Side-chain changes in a nanobody against a UBP-type domain-containing protein

The target is a UBP-type domain-containing protein, and the sequence studied here may be a single domain of it. The site is made mostly of loops, with hydrophobic side chains and accessible backbone lying among charged residues. The binder is a nanobody (VHH).

Target sequence: MPQTACTHTDQIETVEPSAKGCEECLKMGDTWIHLRLCRSCGHVGCCDSSKNKHASKHFGQTNHPIVQSFEPGEDWLWCYIDNTYVEA

Starting nanobody: EVQLVESGGGVVQPGGSLRLSCAASGFTDYLSNVYWYRQAAGIERELIAAIWWNDVTLYVDSVKGRFTISRDNSENTMYLQMNSLRAEDTGLYYCATIERYGYDGIRFYWGQGTLVTVSS

A model of the two together, with the target as the first chain:
Amino acid sequence: MPQTACTHTDQIETVEPSAKGCEECLKMGDTWIHLRLCRSCGHVGCCDSSKNKHASKHFGQTNHPIVQSFEPGEDWLWCYIDNTYVEA
Amino acid sequence: EVQLVESGGGVVQPGGSLRLSCAASGFTDYLSNVYWYRQAAGIERELIAAIWWNDVTLYVDSVKGRFTISRDNSENTMYLQMNSLRAEDTGLYYCATIERYGYDGIRFYWGQGTLVTVSS
């Protein structure tokens, strides 16, 4: 499905995931629902349906705009600034 | 209809073992996350173990080294092996999972629970 063009795709980098689960939840011994991968730096954080919402907190702390689903069978990208799916 | 059914609870002496099962039915897709909780009398339900789609596991400190979560994908069943049981492990044990719907919606599913009693 076509998306309105996002102006932040130049911030997408080749990244390595920072952890096999939500980085912050692993350190604190807490759970997550779904994982998101920051496409600027590789931070792995938990989704907004999770108790701790670490992926969107990471956006708030760094202003890194693009996140990718880190769930099996999913490859969609989302821009926090434009609030839209992104074509990479 | 999505259902979770726990089984394997019972009465056991301290130091004993039990194996709990969580059988899932009615799911249209792969179960990705399974959580085990327990509830002792007068206490809120607490997480004790989790396993995710990539086999990452989490155990709370009070059960680490004594409990092991595992799965059997061919039977859509998760297990909790409980060894070296103690009186404080007494409680109602629940499995839980989630199902995603829509963009970011989730729904939790819970079983009815299976009772574990460790008496000395």

All structures and outcomes come from computational prediction, and binding has not been measured. Residues are numbered sequentially along each chain, not by an antibody scheme.

In the starting model, the nanobody's CDR1 and CDR2 loops form hydrogen bonds to the backbone of target W32 and I33. CDR2 also reaches target K20 and P72, while CDR3 extends from target I33 and H34 to S49, E74, W78 and Y85. Each trial changes the nanobody and is compared with the parent, the best design up to that point.

Trial 1. D104F is predicted to bind much more weakly than the starting design. In the parent, this CDR3 aspartate hydrogen-bonds through its backbone to target S49, whereas the variant cannot be placed reliably on the target. Phenylalanine has the same backbone groups, so that bond alone does not explain the result.

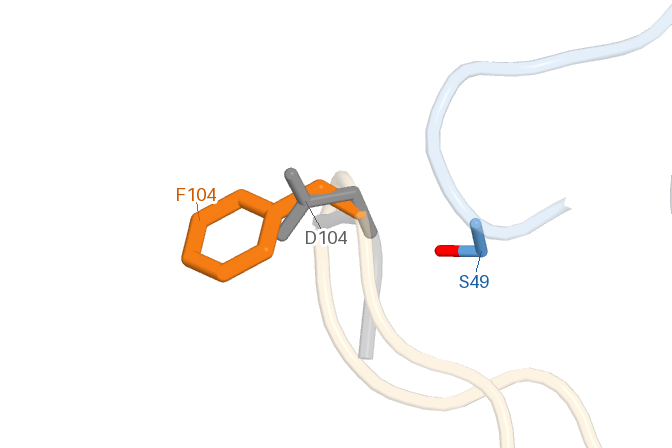
D104F near target S49, overlaid on the parent's pose, with the old side chain in gray, the new one in orange and the target in blue. The close-ups each come from a single predicted structure, whose polar contacts are dashed; the text counts only contacts that most of the models share.

Trial 2. W53Y is computed to be unfavorable. The CDR2 tryptophan rests against target P72, and with tyrosine the binding geometry becomes uncertain. Aromatic faces pair well with proline rings, and the smaller tyrosine may cover this one less effectively.

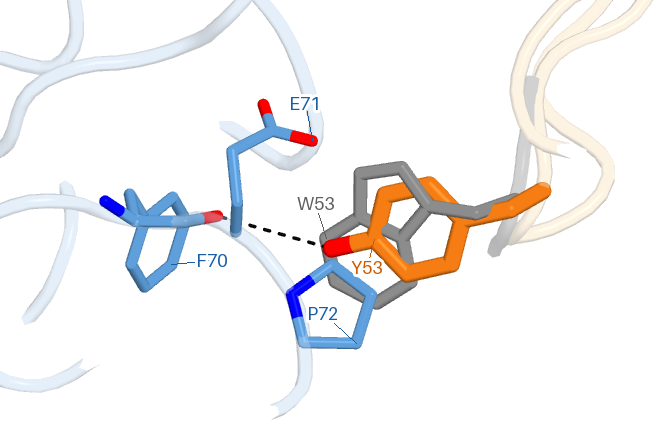
W53Y beside target F70, E71 and P72.

Trial 3. With Y103N, the modelled interface deteriorates sharply. The CDR3 tyrosine lies against target W78 and Y85, and no dependable arrangement emerges for the variant. A small polar amide is plausibly a poor partner for this aromatic patch.

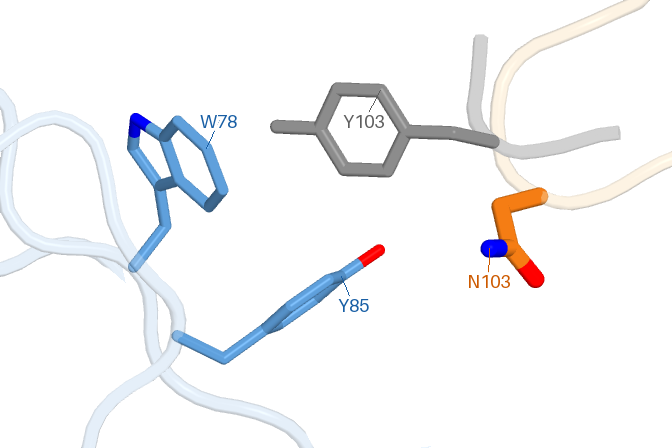
Y103N with target W78 and Y85, overlaid on the parent's pose.

Trial 4. D104S is predicted to impair binding severely. Serine could in principle keep the CDR3 backbone bond to target S49, yet the model finds no convincing complex. Since both a bulky and a small replacement fare badly, the aspartate's charge or its influence on loop shape may matter.

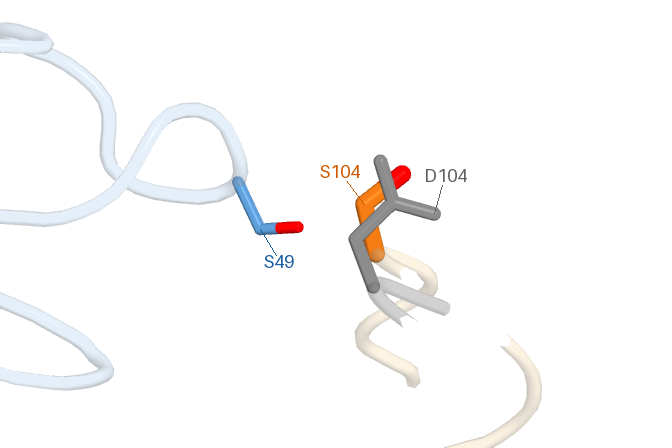
D104S near target S49, overlaid on the parent's pose.

Trial 5. I106S leaves predicted binding about the same, and the parent is retained. The CDR3 isoleucine sits against target I33 and S49, whereas serine only grazes these residues and H34. The hydrophobic bulk at this position appears to contribute little in the starting design.

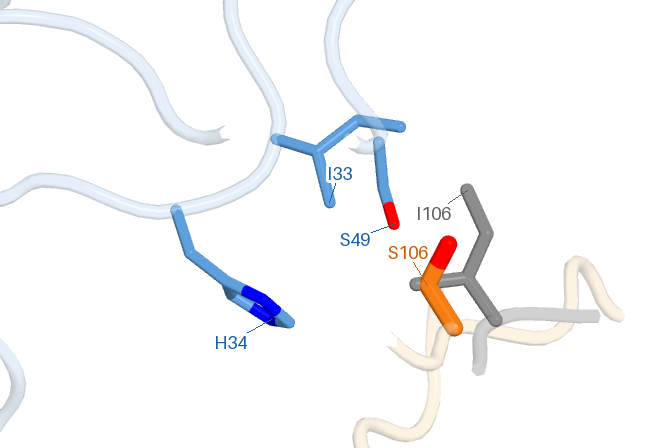
I106S among target I33, H34 and S49.

Trial 6. Y35F+W52L+V56L is computed to be strongly unfavorable. In the parent, Y35 of CDR1 and W52 of CDR2 both contact target T31 and hydrogen-bond to the backbone of target W32, while V56 of CDR2 meets target K20 and W32. The variant has no trustworthy placement. Neither phenylalanine nor leucine can form a side-chain hydrogen bond, which may contribute, but the effects of the individual changes cannot be separated.

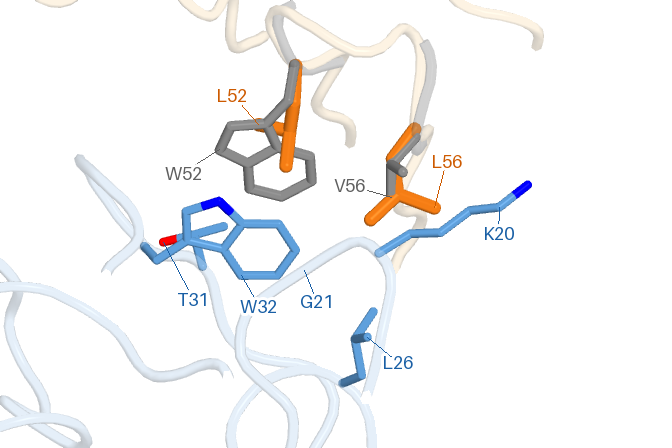
W52L and V56L with target K20, G21, L26, T31 and W32, overlaid on the parent's pose.

Trial 7. W53V+L58K+Y103L is predicted to bind far more weakly. The parent's W53 covers target P72, its L58 in CDR2 lies along target G29 and D30, and its Y103 meets target W78 and Y85. The new complex is too uncertain to show whether lysine pairs with target D30. Loss of the broad ring at binder position 53 would fit trial 2, although any of the changes could be responsible.

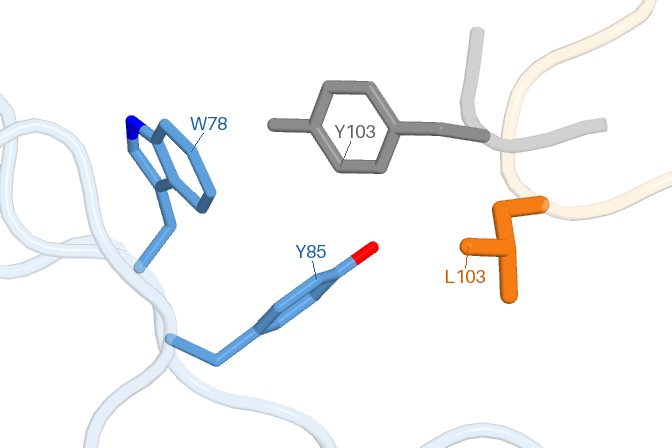
Y103L with target W78 and Y85, overlaid on the parent's pose.

Trial 8. N33D+N54D+R100Y is computed to be roughly neutral and is not carried forward. The nanobody adopts a different pose, in which CDR1 position 33 loses its hydrogen bond to the backbone of target I33. CDR2 position 54 trades a bond to the backbone of target K20 for a salt bridge with that lysine. In CDR3, arginine's contact with target H34 and salt bridge with target E74 give way to a hydrogen bond from tyrosine to target E71. Gains and losses may cancel.

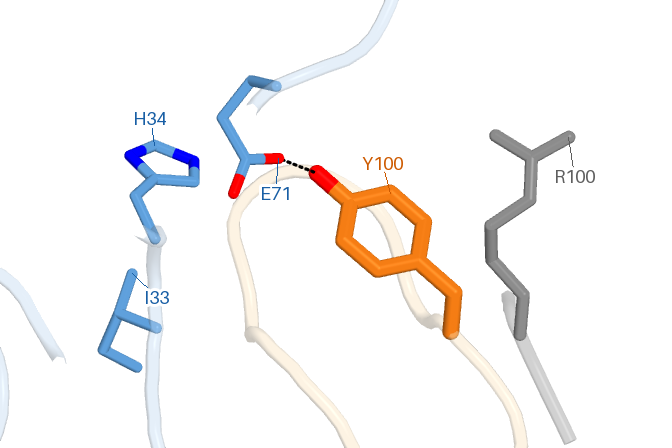
R100Y with target I33, H34 and E71, with the parent overlaid on the new pose.

Trial 9. Y35T makes little difference to predicted binding, so the starting design remains the parent. Threonine keeps neither the tyrosine's contact with target T31 nor its bond to the backbone of target W32. Binder N33, Y103 and D104 also lose their respective interactions with target I33, W78 and S49, while binder Y30 gains contact with target P72. These contacts do not readily explain why the change costs so little.

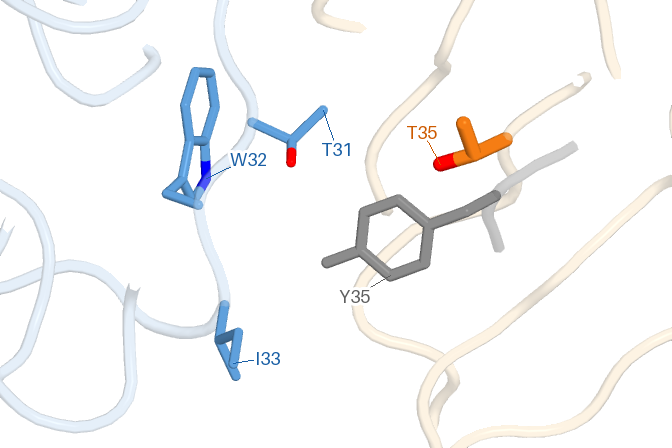
Y35T beside target T31, W32 and I33.

Trial 10. Y103P is predicted to bind more tightly and becomes the parent. The tyrosine's contacts with target W78 and Y85 disappear, and proline makes no persistent contact in their place, although binder R100 gains a hydrogen bond to target H34. Because proline restricts the backbone, it may favor a useful CDR3 shape. That would explain why it can replace the aromatic ring when asparagine cannot.

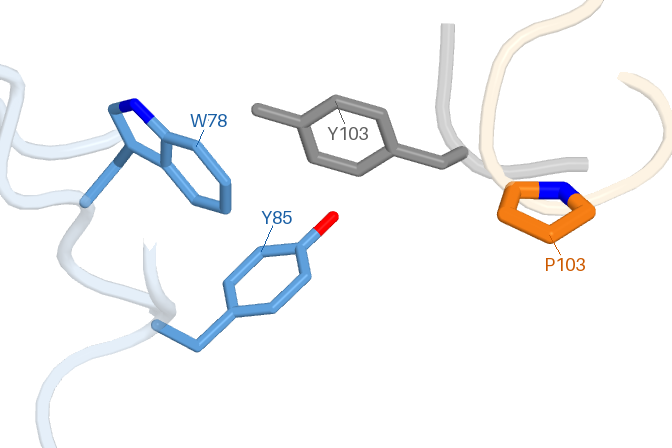
Y103P with target W78 and Y85.

Trial 11. N33S+I98Y+I106V is predicted to impair binding relative to the new parent. In CDR3, Y98 keeps the isoleucine's contacts with target I33 and H34 and adds a hydrogen bond to the backbone of I33, but binder S33 loses the asparagine's bond to that backbone. Binder V106 reaches target I33 but no longer S49. Elsewhere, framework L47 leaves target T31, and binder R100 loses its hydrogen bond to target H34. The scattered losses seem to outweigh the gain.

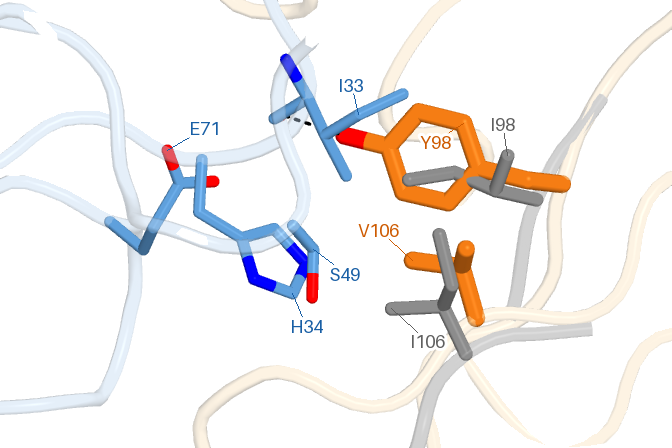
I98Y and I106V among target I33, H34, S49 and E71.

Trial 12. The modelled interface deteriorates greatly with Y35I+N54H+L58I. The parent's Y35 and N54 bond to the backbone of target W32 and K20, respectively, and its L58 adjoins target G29 and D30. The variant's position is unresolved. Since tyrosine 35 is replaceable in trial 9, the CDR2 changes or the combination may be at fault, though the parent now differs.

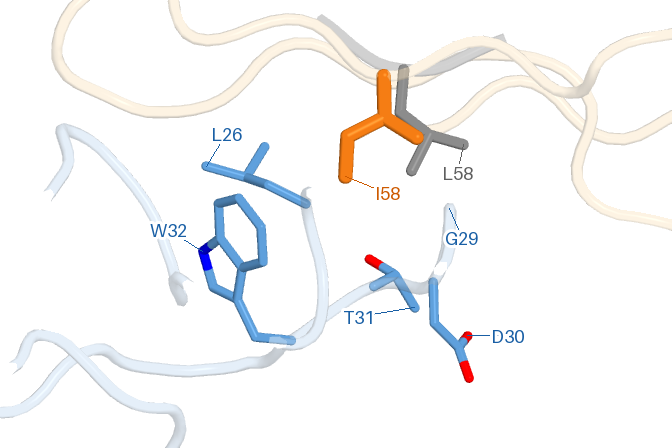
L58I with target L26, G29, D30, T31 and W32.

Trial 13. R100Y+Y101L+I106V, all in CDR3, is computed to be highly unfavorable. The parent's R100 hydrogen-bonds to target H34 and forms a salt bridge with target E74, while sitting near the like charge of target R36. Binder Y101 has no lasting contact, and binder I106 meets target I33 and S49. Without a reliable model of the variant complex, lost contacts cannot be distinguished from a disturbed loop.

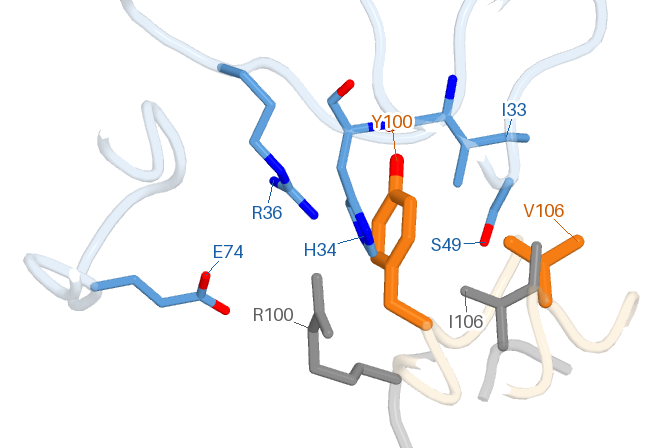
R100Y and I106V with target I33, H34, R36, S49 and E74, overlaid on the parent's pose.

Trial 14. I98D is predicted to bind more weakly. Aspartate stays against target I33 and replaces the isoleucine's nonpolar contact with target H34 by a hydrogen bond. However, binder R100 loses its own bond to that histidine and binder Y35 leaves target T31, although binder R100 and I106 gain close contact with target E74 and H34, respectively. The aspartate and arginine may compete for the histidine, so that one bond merely displaces another.

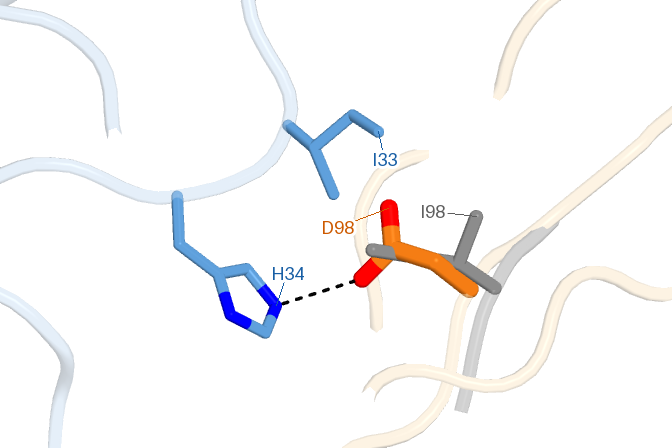
I98D beside target I33 and H34.

Trial 15. V56I+R100H+I106T is computed to be unfavorable. Binder I56 preserves the contacts with target K20 and W32, and binder H100 still bonds to target H34 but lacks the salt bridge with target E74. Position 106 shifts from target I33 and S49 to a hydrogen bond with target H34, while binder L58 and P103 pick up target T31 and W76, respectively. Added contacts therefore do not ensure a better prediction, and no single loss clearly accounts for the result.

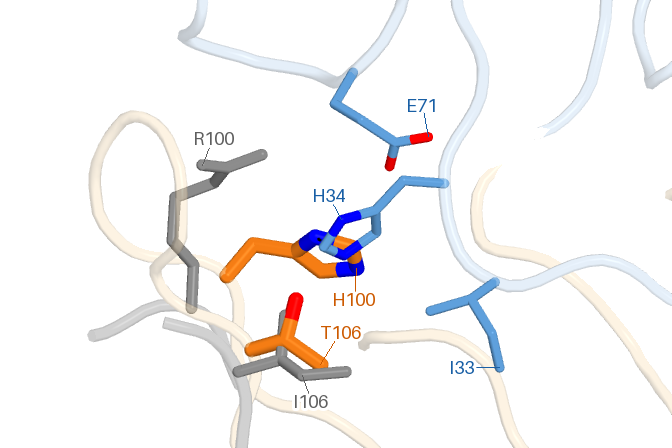
R100H and I106T with target I33, H34 and E71, with the parent overlaid on the new pose.

Trial 16. Y35H+A50T+N54D is predicted to impair binding greatly. In the parent, Y35 and N54 bond to the target backbone, and A50 of CDR2 just brushes target T31. The variant settles into no credible orientation. Threonine may crowd the space around target T31, but this change is not tested alone.

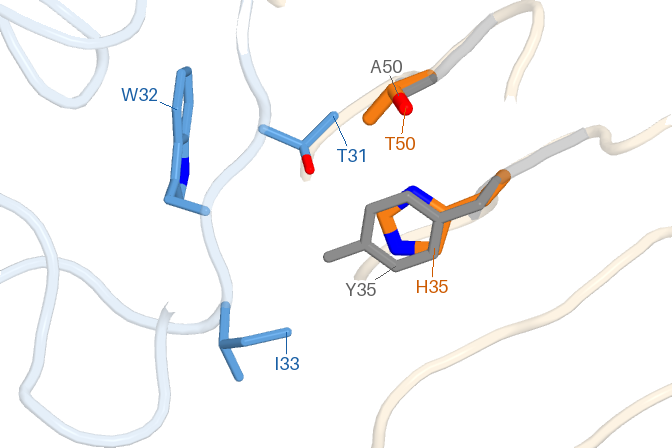
Y35H and A50T with target T31, W32 and I33, overlaid on the parent's pose.

Trial 17. With W52Y+D104L+I106S, the modelled interface deteriorates severely. Binder Y52 keeps the tryptophan's contact with target W32 and the bond to its backbone, but loses target T31. Binder L104 gives up a slight contact with target S49, and binder S106 only skims the surface that isoleucine covers. Elsewhere, binder L58 moves from target G29 toward T31 and W32, binder R100 bonds to the backbone of target P72, and binder Y35 and V56 lose target T31 and K20, respectively. Trials 1 and 4 make removal of D104 a plausible cause, though an unproven one.

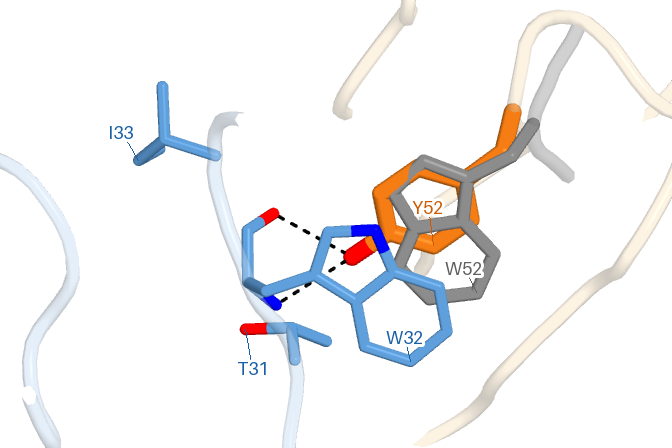
W52Y beside target T31, W32 and I33.

Trial 18. W52Y+I98D+R100G is predicted to bind much more tightly and becomes the parent. Binder Y52 holds target W32 through close contact and a bond to its backbone, and binder D98 hydrogen-bonds to target H34. Glycine at position 100 has only marginal contact with target H34 and E74, giving up the salt bridge but also removing a positive charge near target R36. Binder N33 gains a bond to target E71, binder Y35 transfers from target T31 and W32 to I33, and binder L58 leaves target D30. Since I98D alone is unfavorable, removing the arginine may free the histidine for aspartate, but the gain can be assigned only to the combination.

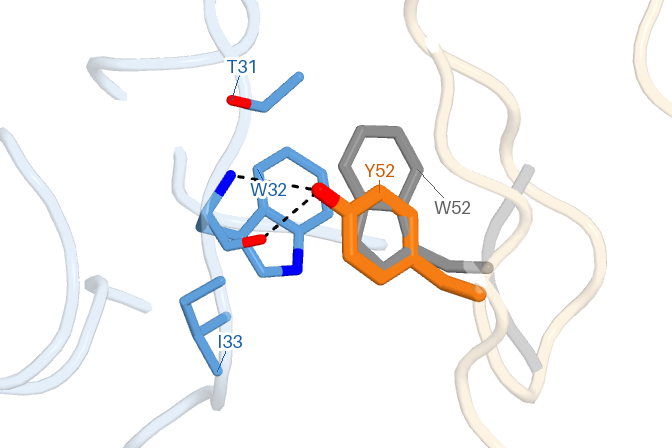
W52Y with target T31, W32 and I33.

Trial 19. S32Y leaves predicted binding essentially unchanged and is not adopted. The CDR1 serine lies at the limit of contact with target P72, whereas tyrosine rests against it. Neighboring binder N33 loses its bond to the backbone of target I33, which may offset the added contact.

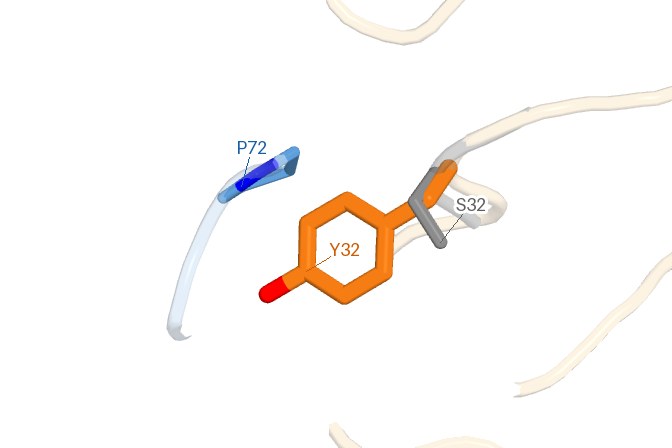
S32Y beside target P72.

The best design overall is that of trial 18, which carries W52Y+I98D+R100G+Y103P. It is predicted to bind much more tightly than the starting nanobody, with moderate confidence in the modelled interface.

Final nanobody: EVQLVESGGGVVQPGGSLRLSCAASGFTDYLSNVYWYRQAAGIERELIAAIYWNDVTLYVDSVKGRFTISRDNSENTMYLQMNSLRAEDTGLYYCATDEGYGPDGIRFYWGQGTLVTVSS

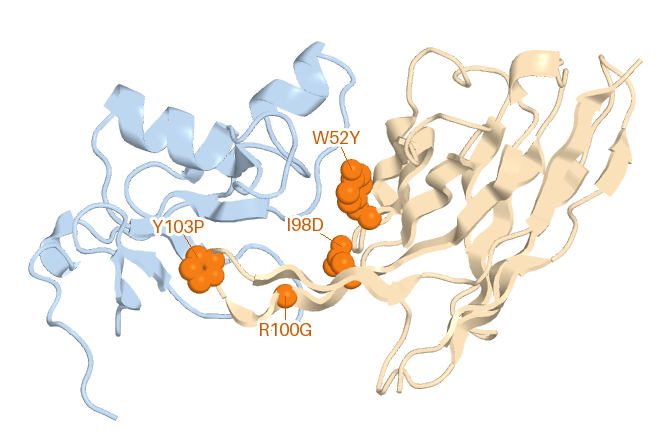
The final complex, with the target in pale blue, the nanobody in pale orange and the side chains that differ from the start as orange spheres.

The predictions favor a binder that covers the target loop from T31 to H34 and forms hydrogen bonds to its backbone. In the final model, binder N33 and Y35 bond to the backbone of target I33, binder Y52 to that of target W32, and binder N54 to that of nearby target K20. Hydrophobic L47, V56 and L58 of the binder surround target T31 and W32, while its I106 and F108 cover target I33. Tryptophan is preferred at binder position 53, against target F70 and P72. Positions 35 and 106 tolerate threonine and serine, respectively, at least in the starting design.

In CDR3, the predictions favor aspartate at position 98, facing target H34, when glycine 100 and tyrosine 52 accompany it. They also favor proline at position 103, which in the final model meets target W76, W78 and Y85 and bonds through its backbone to target R36. Binder D104 is best retained despite lying near the like charge of target D48, since every variant that replaces it is predicted to bind far more weakly. The changes to avoid on this evidence also include a smaller side chain at position 53, asparagine at 103, aspartate at 98 on its own, and simultaneous replacement of Y35 and its CDR2 neighbors.